The starting design was an 83-residue helical minibinder set against the target, a eukaryotic DNA helicase Pif1-like 2B domain-containing protein. Its third helix lay across the target's strands and made most of the contacts, with additions from the second and fourth helices and one loop.

Target sequence: MPRRSRMYWSADRARDGSARDQSTLTDHPPEYLHSINIPSLPPSELALKVGAPIMLIWNLRQEGGLCNGTRLIITGLYDWNITARIIAGDYKAAEYTIPRVPLETTEGQLSFTLRRVQFPIRLCFAMTINKS

Starting binder sequence: SEELRRRAREILERYFPNGPSDYVLDALRDIKKRDADDILYAAIYQKWKEKGIKPDSKKIDKIVDEILQKLKDIGYYKGEPDD

Computed backbone of the complex, before any changes:
């Protein structure tokens, strides 16, 4: 049976220099990294439920309608991915698979590069269902 | 190939009983080693958090390296280094 609700944690790492030695990333406590909320990154913690409206914040497929800003409804919560359908007036959305992706801050956003591995989504609480 | 995908899924099922979807398997095959490391790391990190186990990055990195080496050994994962 697929889960109806699930908490998803990101895996966060700071990159202050060479990416070869991950053991040297101890200058940034994990709690600090998880507390960082920047519009270009998904939240570190995603409390997701089947039926929840979400917005994609990353271009997953150029040819599939899975673009930054695409709105979807979650249909399934799994170990490696979630599934969701596009919310569109004219769009009869098939079920799409959304995986976690590694996302990095850009230069100048922080004094270091934050690499967050998480679903590239945000919850979209202001969903409107049109009837007419 | 279908046989190669099946063998890759069998390897991952040793670590994740429900295994990844075909979409995730295809993504792991075609990405750079750096990104493959992070995706597998995050999956193990998630599992440990759900079980109340404090994630240990060195132990998780070791498991990730084992998985990627097994996938590379069967020819599923190429492991191209970053440029």
């Amino acid at each position: 049976m697929p889960r109806r609700s699930r908490m998803y944690w990101s895996a966060d790492r700071a990159r202050d220099g060479s990416a070869r030695d991950q053991s040297t990333l101890t200058d940034h406590p994990p709690e600090y990294l998880h507390s960082i909320n920047i519009p270009s990154l998904p939240p570190s913690e995603l409390a997701l439920k089947v039926g929840a409206p979400i917005m994609l914040i990353w271009n997953l497929r150029q040819e599939g309608g899975l673009c930054n800003g695409t709105r979807l409804i979650i249909t399934g919560l799994y170990d490696w991915n979630i599934t969701a359908r596009i919310i569109a007036g004219d769009y009869k959305a098939a079920e799409y698979t959304i995986p976690r992706v590694p996302l990095e801050t850009t230069e100048g956003q922080l004094s270091f590069t934050l690499r967050r591995v998480q679903f590239p989504i945000r919850l979209c609480f202001a969903m409107t269902i049109n009837k007419s | 190939s279908e046989e190669l995908r099946r063998r890759a899924r069998e390897i991952l099922e040793r670590y994740f009983p429900n295994g990844p979807s075909d979409y995730v398997l295809d993504a792991l095959r075609d990405i750079k080693k750096r990104d493959a490391d992070d995706i597998l790391y995050a999956a193990i990190y998630q599992k440990w958090k759900e079980k109340g186990i404090k994630p240990d990055s060195k132990k998780i990195d070791k498991i990730v390296d084992e998985i990627l080496q097994k996938l590379k050994d069967i020819g599923y994962y190429k492991g191209e280094p970053d440029d």

All structures were models, and each gain, loss or preservation of binding was computed rather than measured. One end of the third helix faced the target's Arg13, Arg15 and Arg115, its middle covered Val117 and Trp80, and its other end reached Trp9 and Arg6. Each round compared one mutation with the parent sequence, meaning the best design up to that point.

The first round changed binder glutamate 50 to tyrosine. The glutamate, in the third helix, had formed salt bridges with the target's Arg3 and Arg6. Predicted affinity stayed about level, and the parent sequence was kept. The tyrosine lay against target Arg6 and Trp9 and hydrogen-bonded to Arg6 and the backbone of Met7, while binder Gln46 lost its hydrogen bond to target Arg100. The new aromatic and polar contacts seemed roughly to repay what was given up.

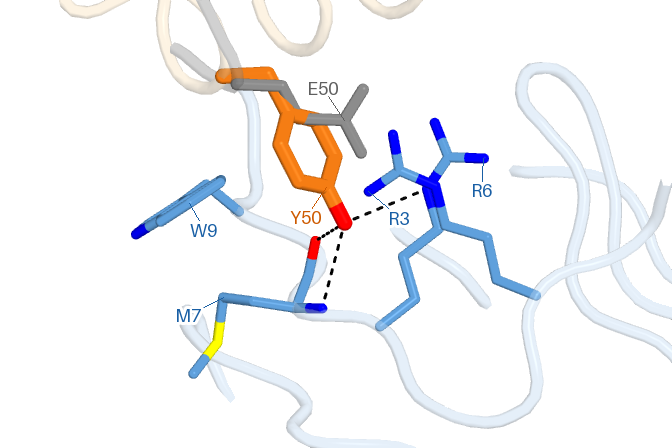
Glutamate 50 to tyrosine near target Arg3, Arg6, Met7 and Trp9, with the old side chain in gray, the new one in orange and target residues in blue. Throughout, dashed lines are the polar contacts of just the one model drawn; the text counts only contacts that most of the models share.

The second round changed asparagine 18 to aspartate, in a binder loop that had only grazed the target's Asp79. Binding was predicted to be essentially unchanged, so the mutation was set aside. The aspartate touched target Met1 and hydrogen-bonded to its backbone, but it also brought a negative charge close to Asp79, and binder Gln46 lost contact with target Arg100. These effects may have cancelled.

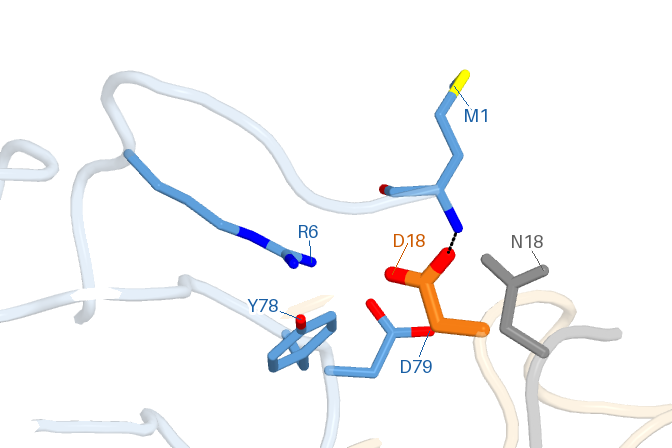
Asparagine 18 to aspartate, with target Met1, Arg6, Tyr78 and Asp79.

The third round changed arginine 34 to asparagine. This third-helix arginine had rested against the target's Arg15 and Arg115, placing like charges together. The mutation made little difference to predicted affinity and was not retained. The shorter, neutral asparagine hardly reached Arg115, so any relief from repulsion was probably offset by the loss of contact surface.

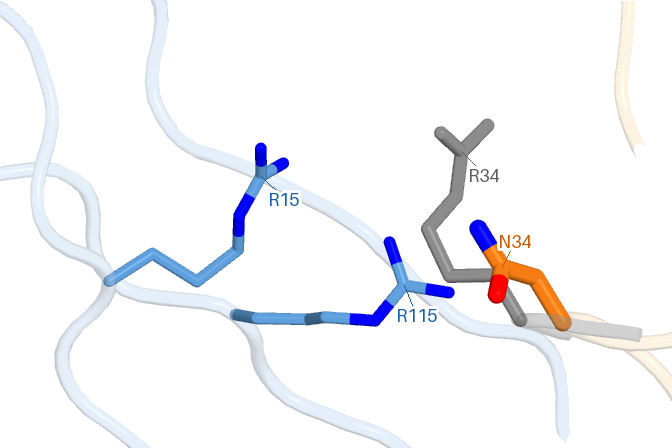
Arginine 34 to asparagine, with target Arg15 and Arg115.

In the fourth round, the mutation was aspartate 35 to tyrosine. The aspartate had touched the target's Pro102 and formed a salt bridge with Arg115. Predicted binding held roughly steady, and the parent sequence stood. The tyrosine kept the Pro102 contact but lost the salt bridge. Elsewhere, binder Asp38 reached Pro102 and binder Tyr45 hydrogen-bonded to target His34, which may have compensated.

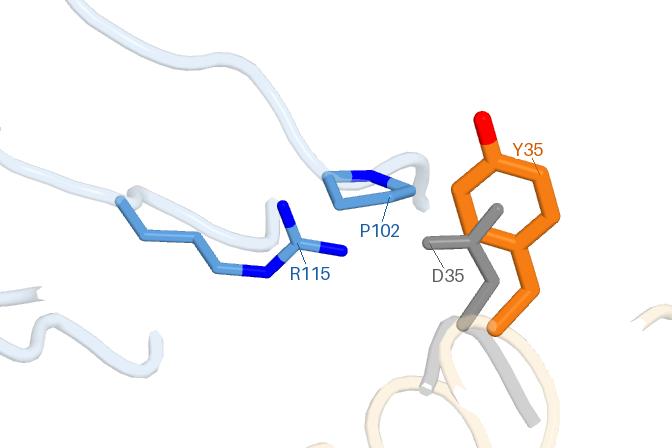
Aspartate 35 to tyrosine, with target Pro102 and Arg115.

The fifth round changed isoleucine 31 to glycine, at a binder loop position with no consistent contact with the target. Predicted affinity rose, and this variant became the parent sequence. The glycine made no steady contact either. Farther away, the backbone of binder Gly19 gained a hydrogen bond to target Trp80, and binder Gln46 lost its bond to target Arg100. Glycine allows backbone angles that other residues disfavor and may have let the helices settle differently, but the contacts did not clearly explain the gain.

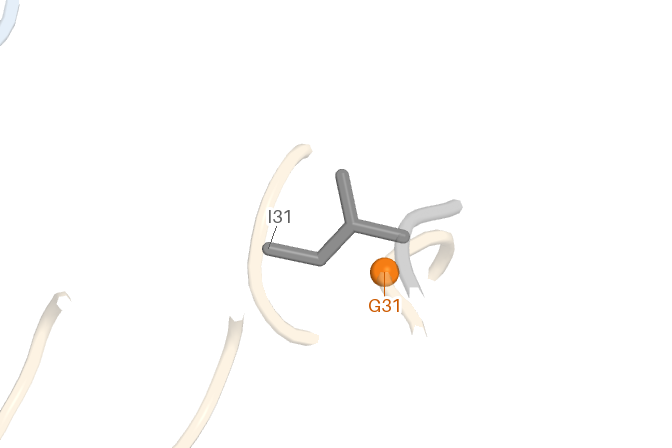
Isoleucine 31 to glycine, with no target residue near enough to be drawn.

The sixth round changed lysine 49 to proline in the third helix, where the lysine had lain against the target's Trp9. The mutation was predicted to weaken binding sharply and was discarded. Proline still touched Trp9, but binder Tyr45, one turn away, no longer did. Proline lacks the backbone hydrogen that a helix uses for bonding, so local distortion was possible, although losing the long, charged side chain could also have mattered.

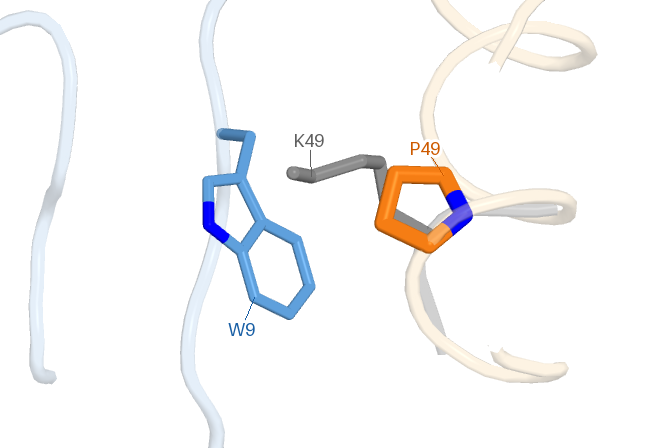
Lysine 49 to proline, with target Trp9.

The seventh round changed valine 24 to lysine. This second-helix valine had been in contact with the target's Trp80. Predicted affinity fell, leaving the parent sequence in place. The lysine hydrogen-bonded to the backbone of target Arg100 but gave up the tryptophan contact, and the bond from binder Gly19 to Trp80 disappeared too. A small nonpolar group apparently suited this aromatic surface better than a long, charged one.

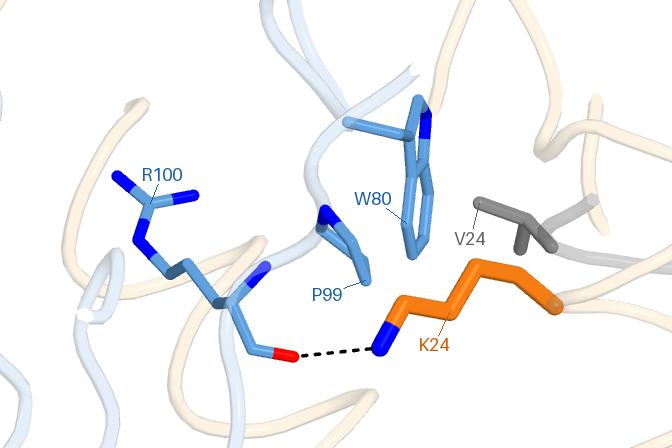
Valine 24 to lysine, with target Trp80, Pro99 and Arg100.

The eighth round again changed aspartate 35 to tyrosine, now in the presence of binder Gly31. Here the aspartate's contact had been its salt bridge with target Arg115. This time the mutation was predicted to weaken binding, and it was dropped. The tyrosine touched target Pro102, and the contacts around target Trp80 shifted: binder Gly19, Pro20 and Leu40 lost theirs, while Tyr23 and Ala42 gained them. Since the salt bridge was absent from both tyrosine variants, its cost seemed to depend on how the rest of the interface adjusted.

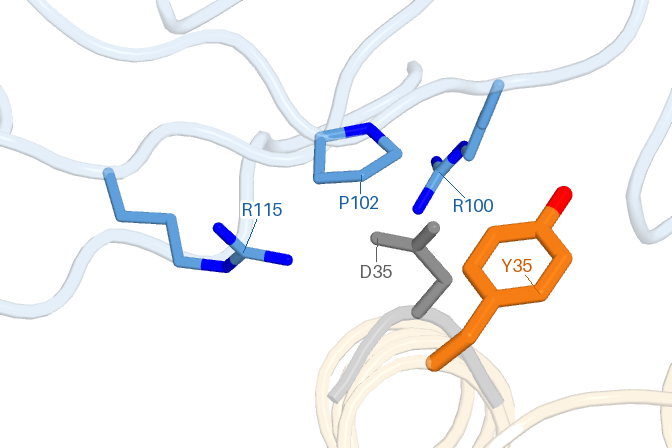
Aspartate 35 to tyrosine in the Gly31 background, with target Arg100, Pro102 and Arg115.

The ninth round changed aspartate 38 to leucine. From the third helix, the aspartate had formed salt bridges with the target's Arg13 and Arg115 and had also touched Pro102 and Val117. The mutation was predicted to strengthen binding and joined Gly31 in the parent sequence. Leucine nestled among target Ala11, Arg13, Arg115 and Val117. Binder Tyr23 gained contact with target Trp80 and a hydrogen bond to Asn81, and the backbone of binder Arg34 bonded to Arg115, although binder Phe16, Asn18 and Gly19 lost interactions with target Asp79 or Trp80. The likely explanation was that this site, despite its charges, was lined by small nonpolar residues and the hydrocarbon stems of the arginines. Leucine could cover them without the cost of stripping water from a carboxylate.

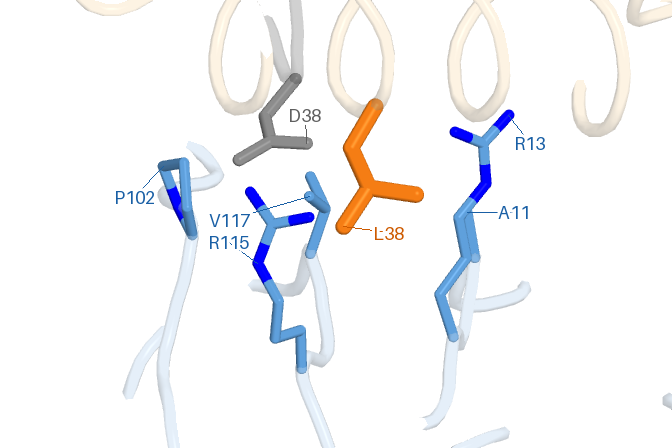
Aspartate 38 to leucine, with target Ala11, Arg13, Pro102, Arg115 and Val117.

The tenth round changed lysine 49 to leucine, at the position bordering the target's Trp9. Predicted affinity fell steeply, and the lysine was kept. Leucine maintained contact with Trp9, but binder Tyr45 again lost it, and binder Tyr23 lost its hydrogen bond to target Asn81. Because leucine is comfortable in helices, backbone distortion could not readily account for both results at this position. The lysine's reach or charge was a more plausible common factor, though the contacts did not establish this.

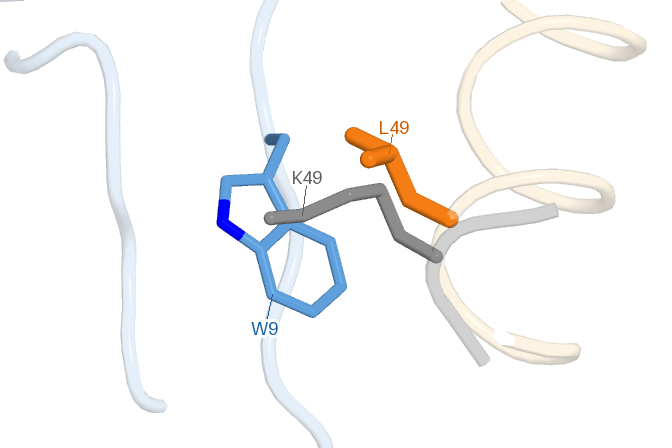
Lysine 49 to leucine, with target Trp9.

In the eleventh round, the mutation was aspartate 37 to asparagine. This third-helix aspartate had formed a salt bridge with the target's Arg13. Weaker binding was predicted, and the parent sequence remained. The asparagine had no lasting contact with the target, and binder Leu38 lost touch with target Ala11. As the two side chains are nearly the same size, the result pointed to the value of the negative charge.

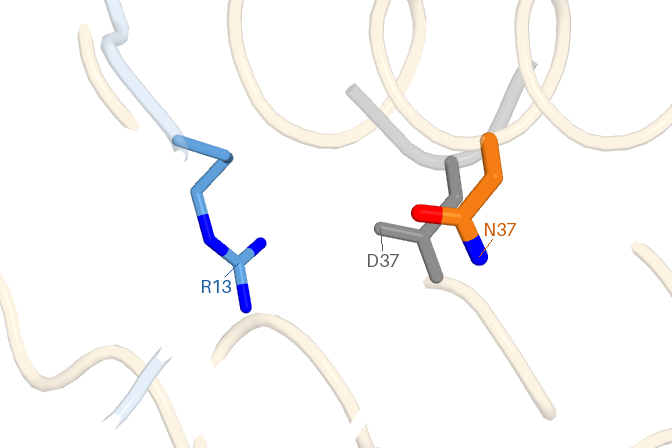
Aspartate 37 to asparagine, with target Arg13.

The twelfth round changed alanine 43 to glutamate, midway along the third helix, where the alanine had sat against the target's Trp80. Predicted affinity declined, and the mutation was not carried forward. The glutamate touched Trp80 and hydrogen-bonded to its backbone, but it also pressed against the similarly charged target Asp79. Binder Tyr23 and Ile39 lost contact with Trp80, although Phe16 regained it. Charge repulsion and crowding around the tryptophan probably outweighed the new bond.

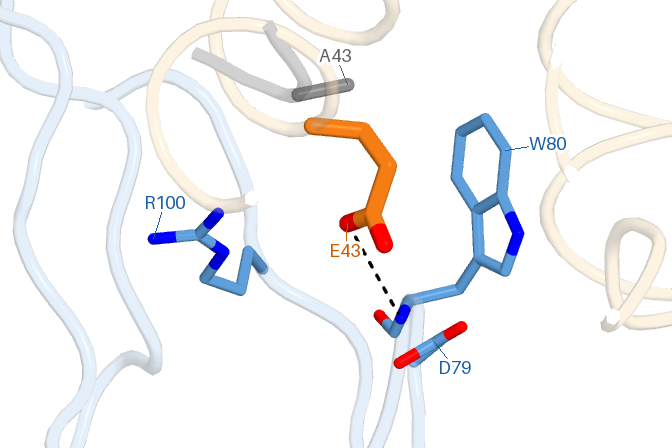
Alanine 43 to glutamate, with target Asp79, Trp80 and Arg100.

The thirteenth round changed glutamine 46 to aspartate. The glutamine had extended from the third helix to lie against the target's Tyr8 and Trp9 and hydrogen-bond to the backbone of Met7 and Trp9. The mutation was predicted to weaken binding greatly and was rejected. Aspartate formed a salt bridge with target Arg100 but preserved none of the glutamine's contacts. Being shorter and unable to donate a hydrogen bond, it was probably a poor match for the strand backbone, which an amide can engage as both donor and acceptor.

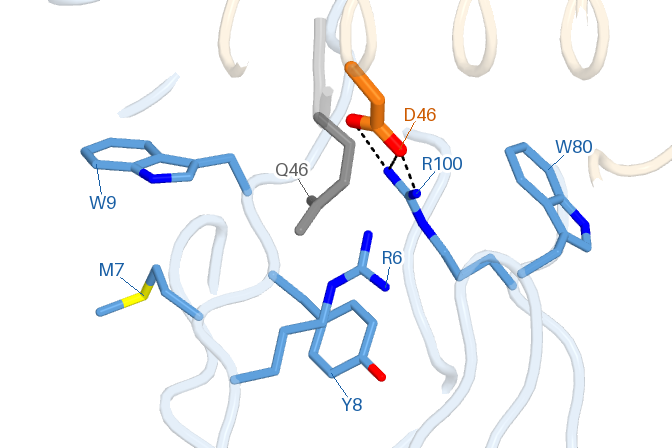
Glutamine 46 to aspartate, with target Arg6, Met7, Tyr8, Trp9, Trp80 and Arg100.

The fourteenth round changed glutamine 46 to arginine, replacing the same amide that had bonded to the backbone of target Met7 and Trp9. Predicted affinity dropped heavily, and the glutamine stayed. This variant could not be placed reliably on the target, so no new contacts could be assigned. With the aspartate result, this suggested that the site needed the length and two-way hydrogen bonding of glutamine, which neither charged replacement offered.

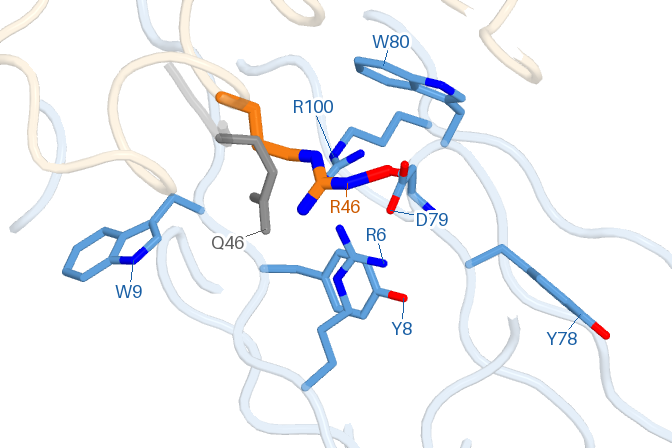
Glutamine 46 to arginine, with target Arg6, Tyr8, Trp9, Tyr78, Asp79, Trp80 and Arg100.

The fifteenth round changed tyrosine 45 to lysine. The tyrosine, also in the third helix, had rested against the target's Trp9 and His34. Stronger binding was predicted, and the mutation entered the parent sequence. The lysine traded those contacts for hydrogen bonds to target His34 and the backbone of Ser10, suggesting that a flexible donor suited this polar spot better than a ring. The gain also made it doubtful that losing the contact between Tyr45 and Trp9 had alone caused the declines at position 49.

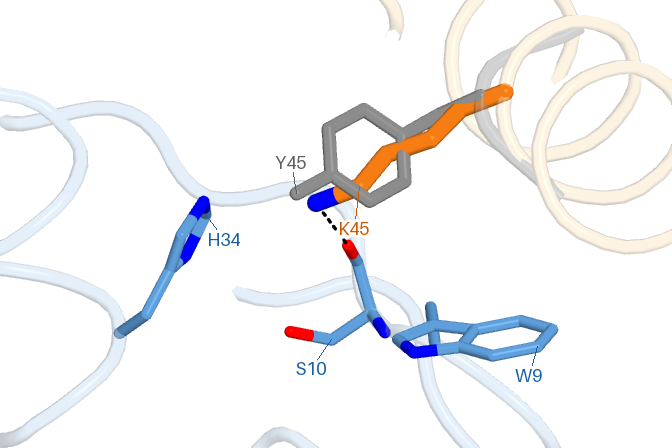
Tyrosine 45 to lysine, with target Trp9, Ser10 and His34.

The sixteenth round changed alanine 42 to methionine at the center of the third helix, where the alanine had touched the target's Trp80 and Val117. Predicted affinity fell by a large margin, and the parent sequence was retained. Methionine kept both contacts and also reached target Ala11 and Arg100, but binder Tyr23 and Ile39 came away from Trp80. The larger side chain probably acted as a wedge, adding contacts of its own while disturbing a close fit around it.

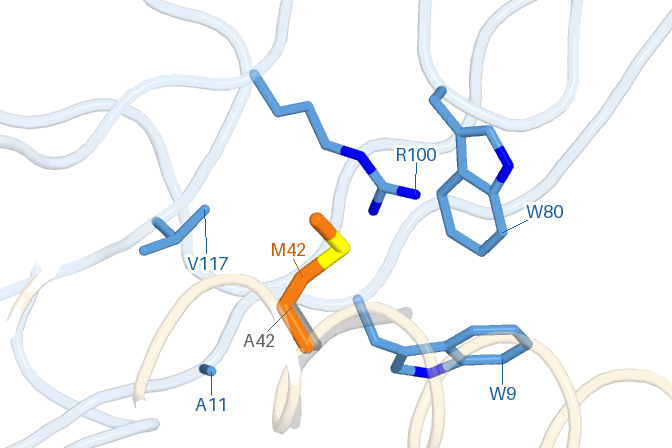
Alanine 42 to methionine, with target Trp9, Ala11, Trp80, Arg100 and Val117.

The best design overall combined isoleucine 31 to glycine, aspartate 38 to leucine and tyrosine 45 to lysine. It was predicted to bind far more strongly than the starting design, and its interface was modelled with confidence.

Final binder sequence: SEELRRRAREILERYFPNGPSDYVLDALRDGKKRDADLILYAAIKQKWKEKGIKPDSKKIDKIVDEILQKLKDIGYYKGEPDD

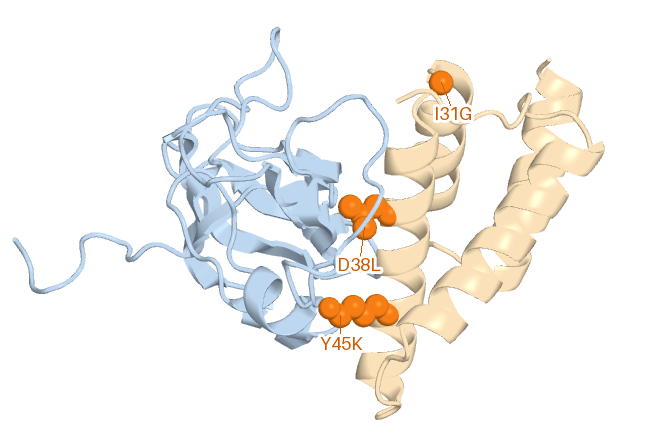
The whole final complex, with the target in pale blue, the binder in pale orange and the side chains that differ from the start as orange spheres.

Against this target, the predictions favored a helix with a close-fitting nonpolar center. That meant leucine at binder position 38 among target Ala11, Val117 and the arginine stems, and small residues at 42 and 43 against target Trp80, which binder Pro20, Tyr23 and Ile39 also touched. Beside this center, they favored glutamine at 46 to bond with the backbone of target Met7 and Trp9, lysine at 45 to reach Ser10 and His34, and lysine at 49 along Trp9. Negative charge was favored at 37, opposite target Arg13, and less consistently at 35, opposite Arg115. Glycine was preferred at loop position 31 for reasons that remained uncertain, while positions 18, 34 and 50 tolerated the one replacement each received. The changes to avoid, by these predictions, were added bulk at 42, an acid at 43 beside target Asp79, lysine in place of the nonpolar residue at 24, a charged substitute at 46, and proline or leucine at 49.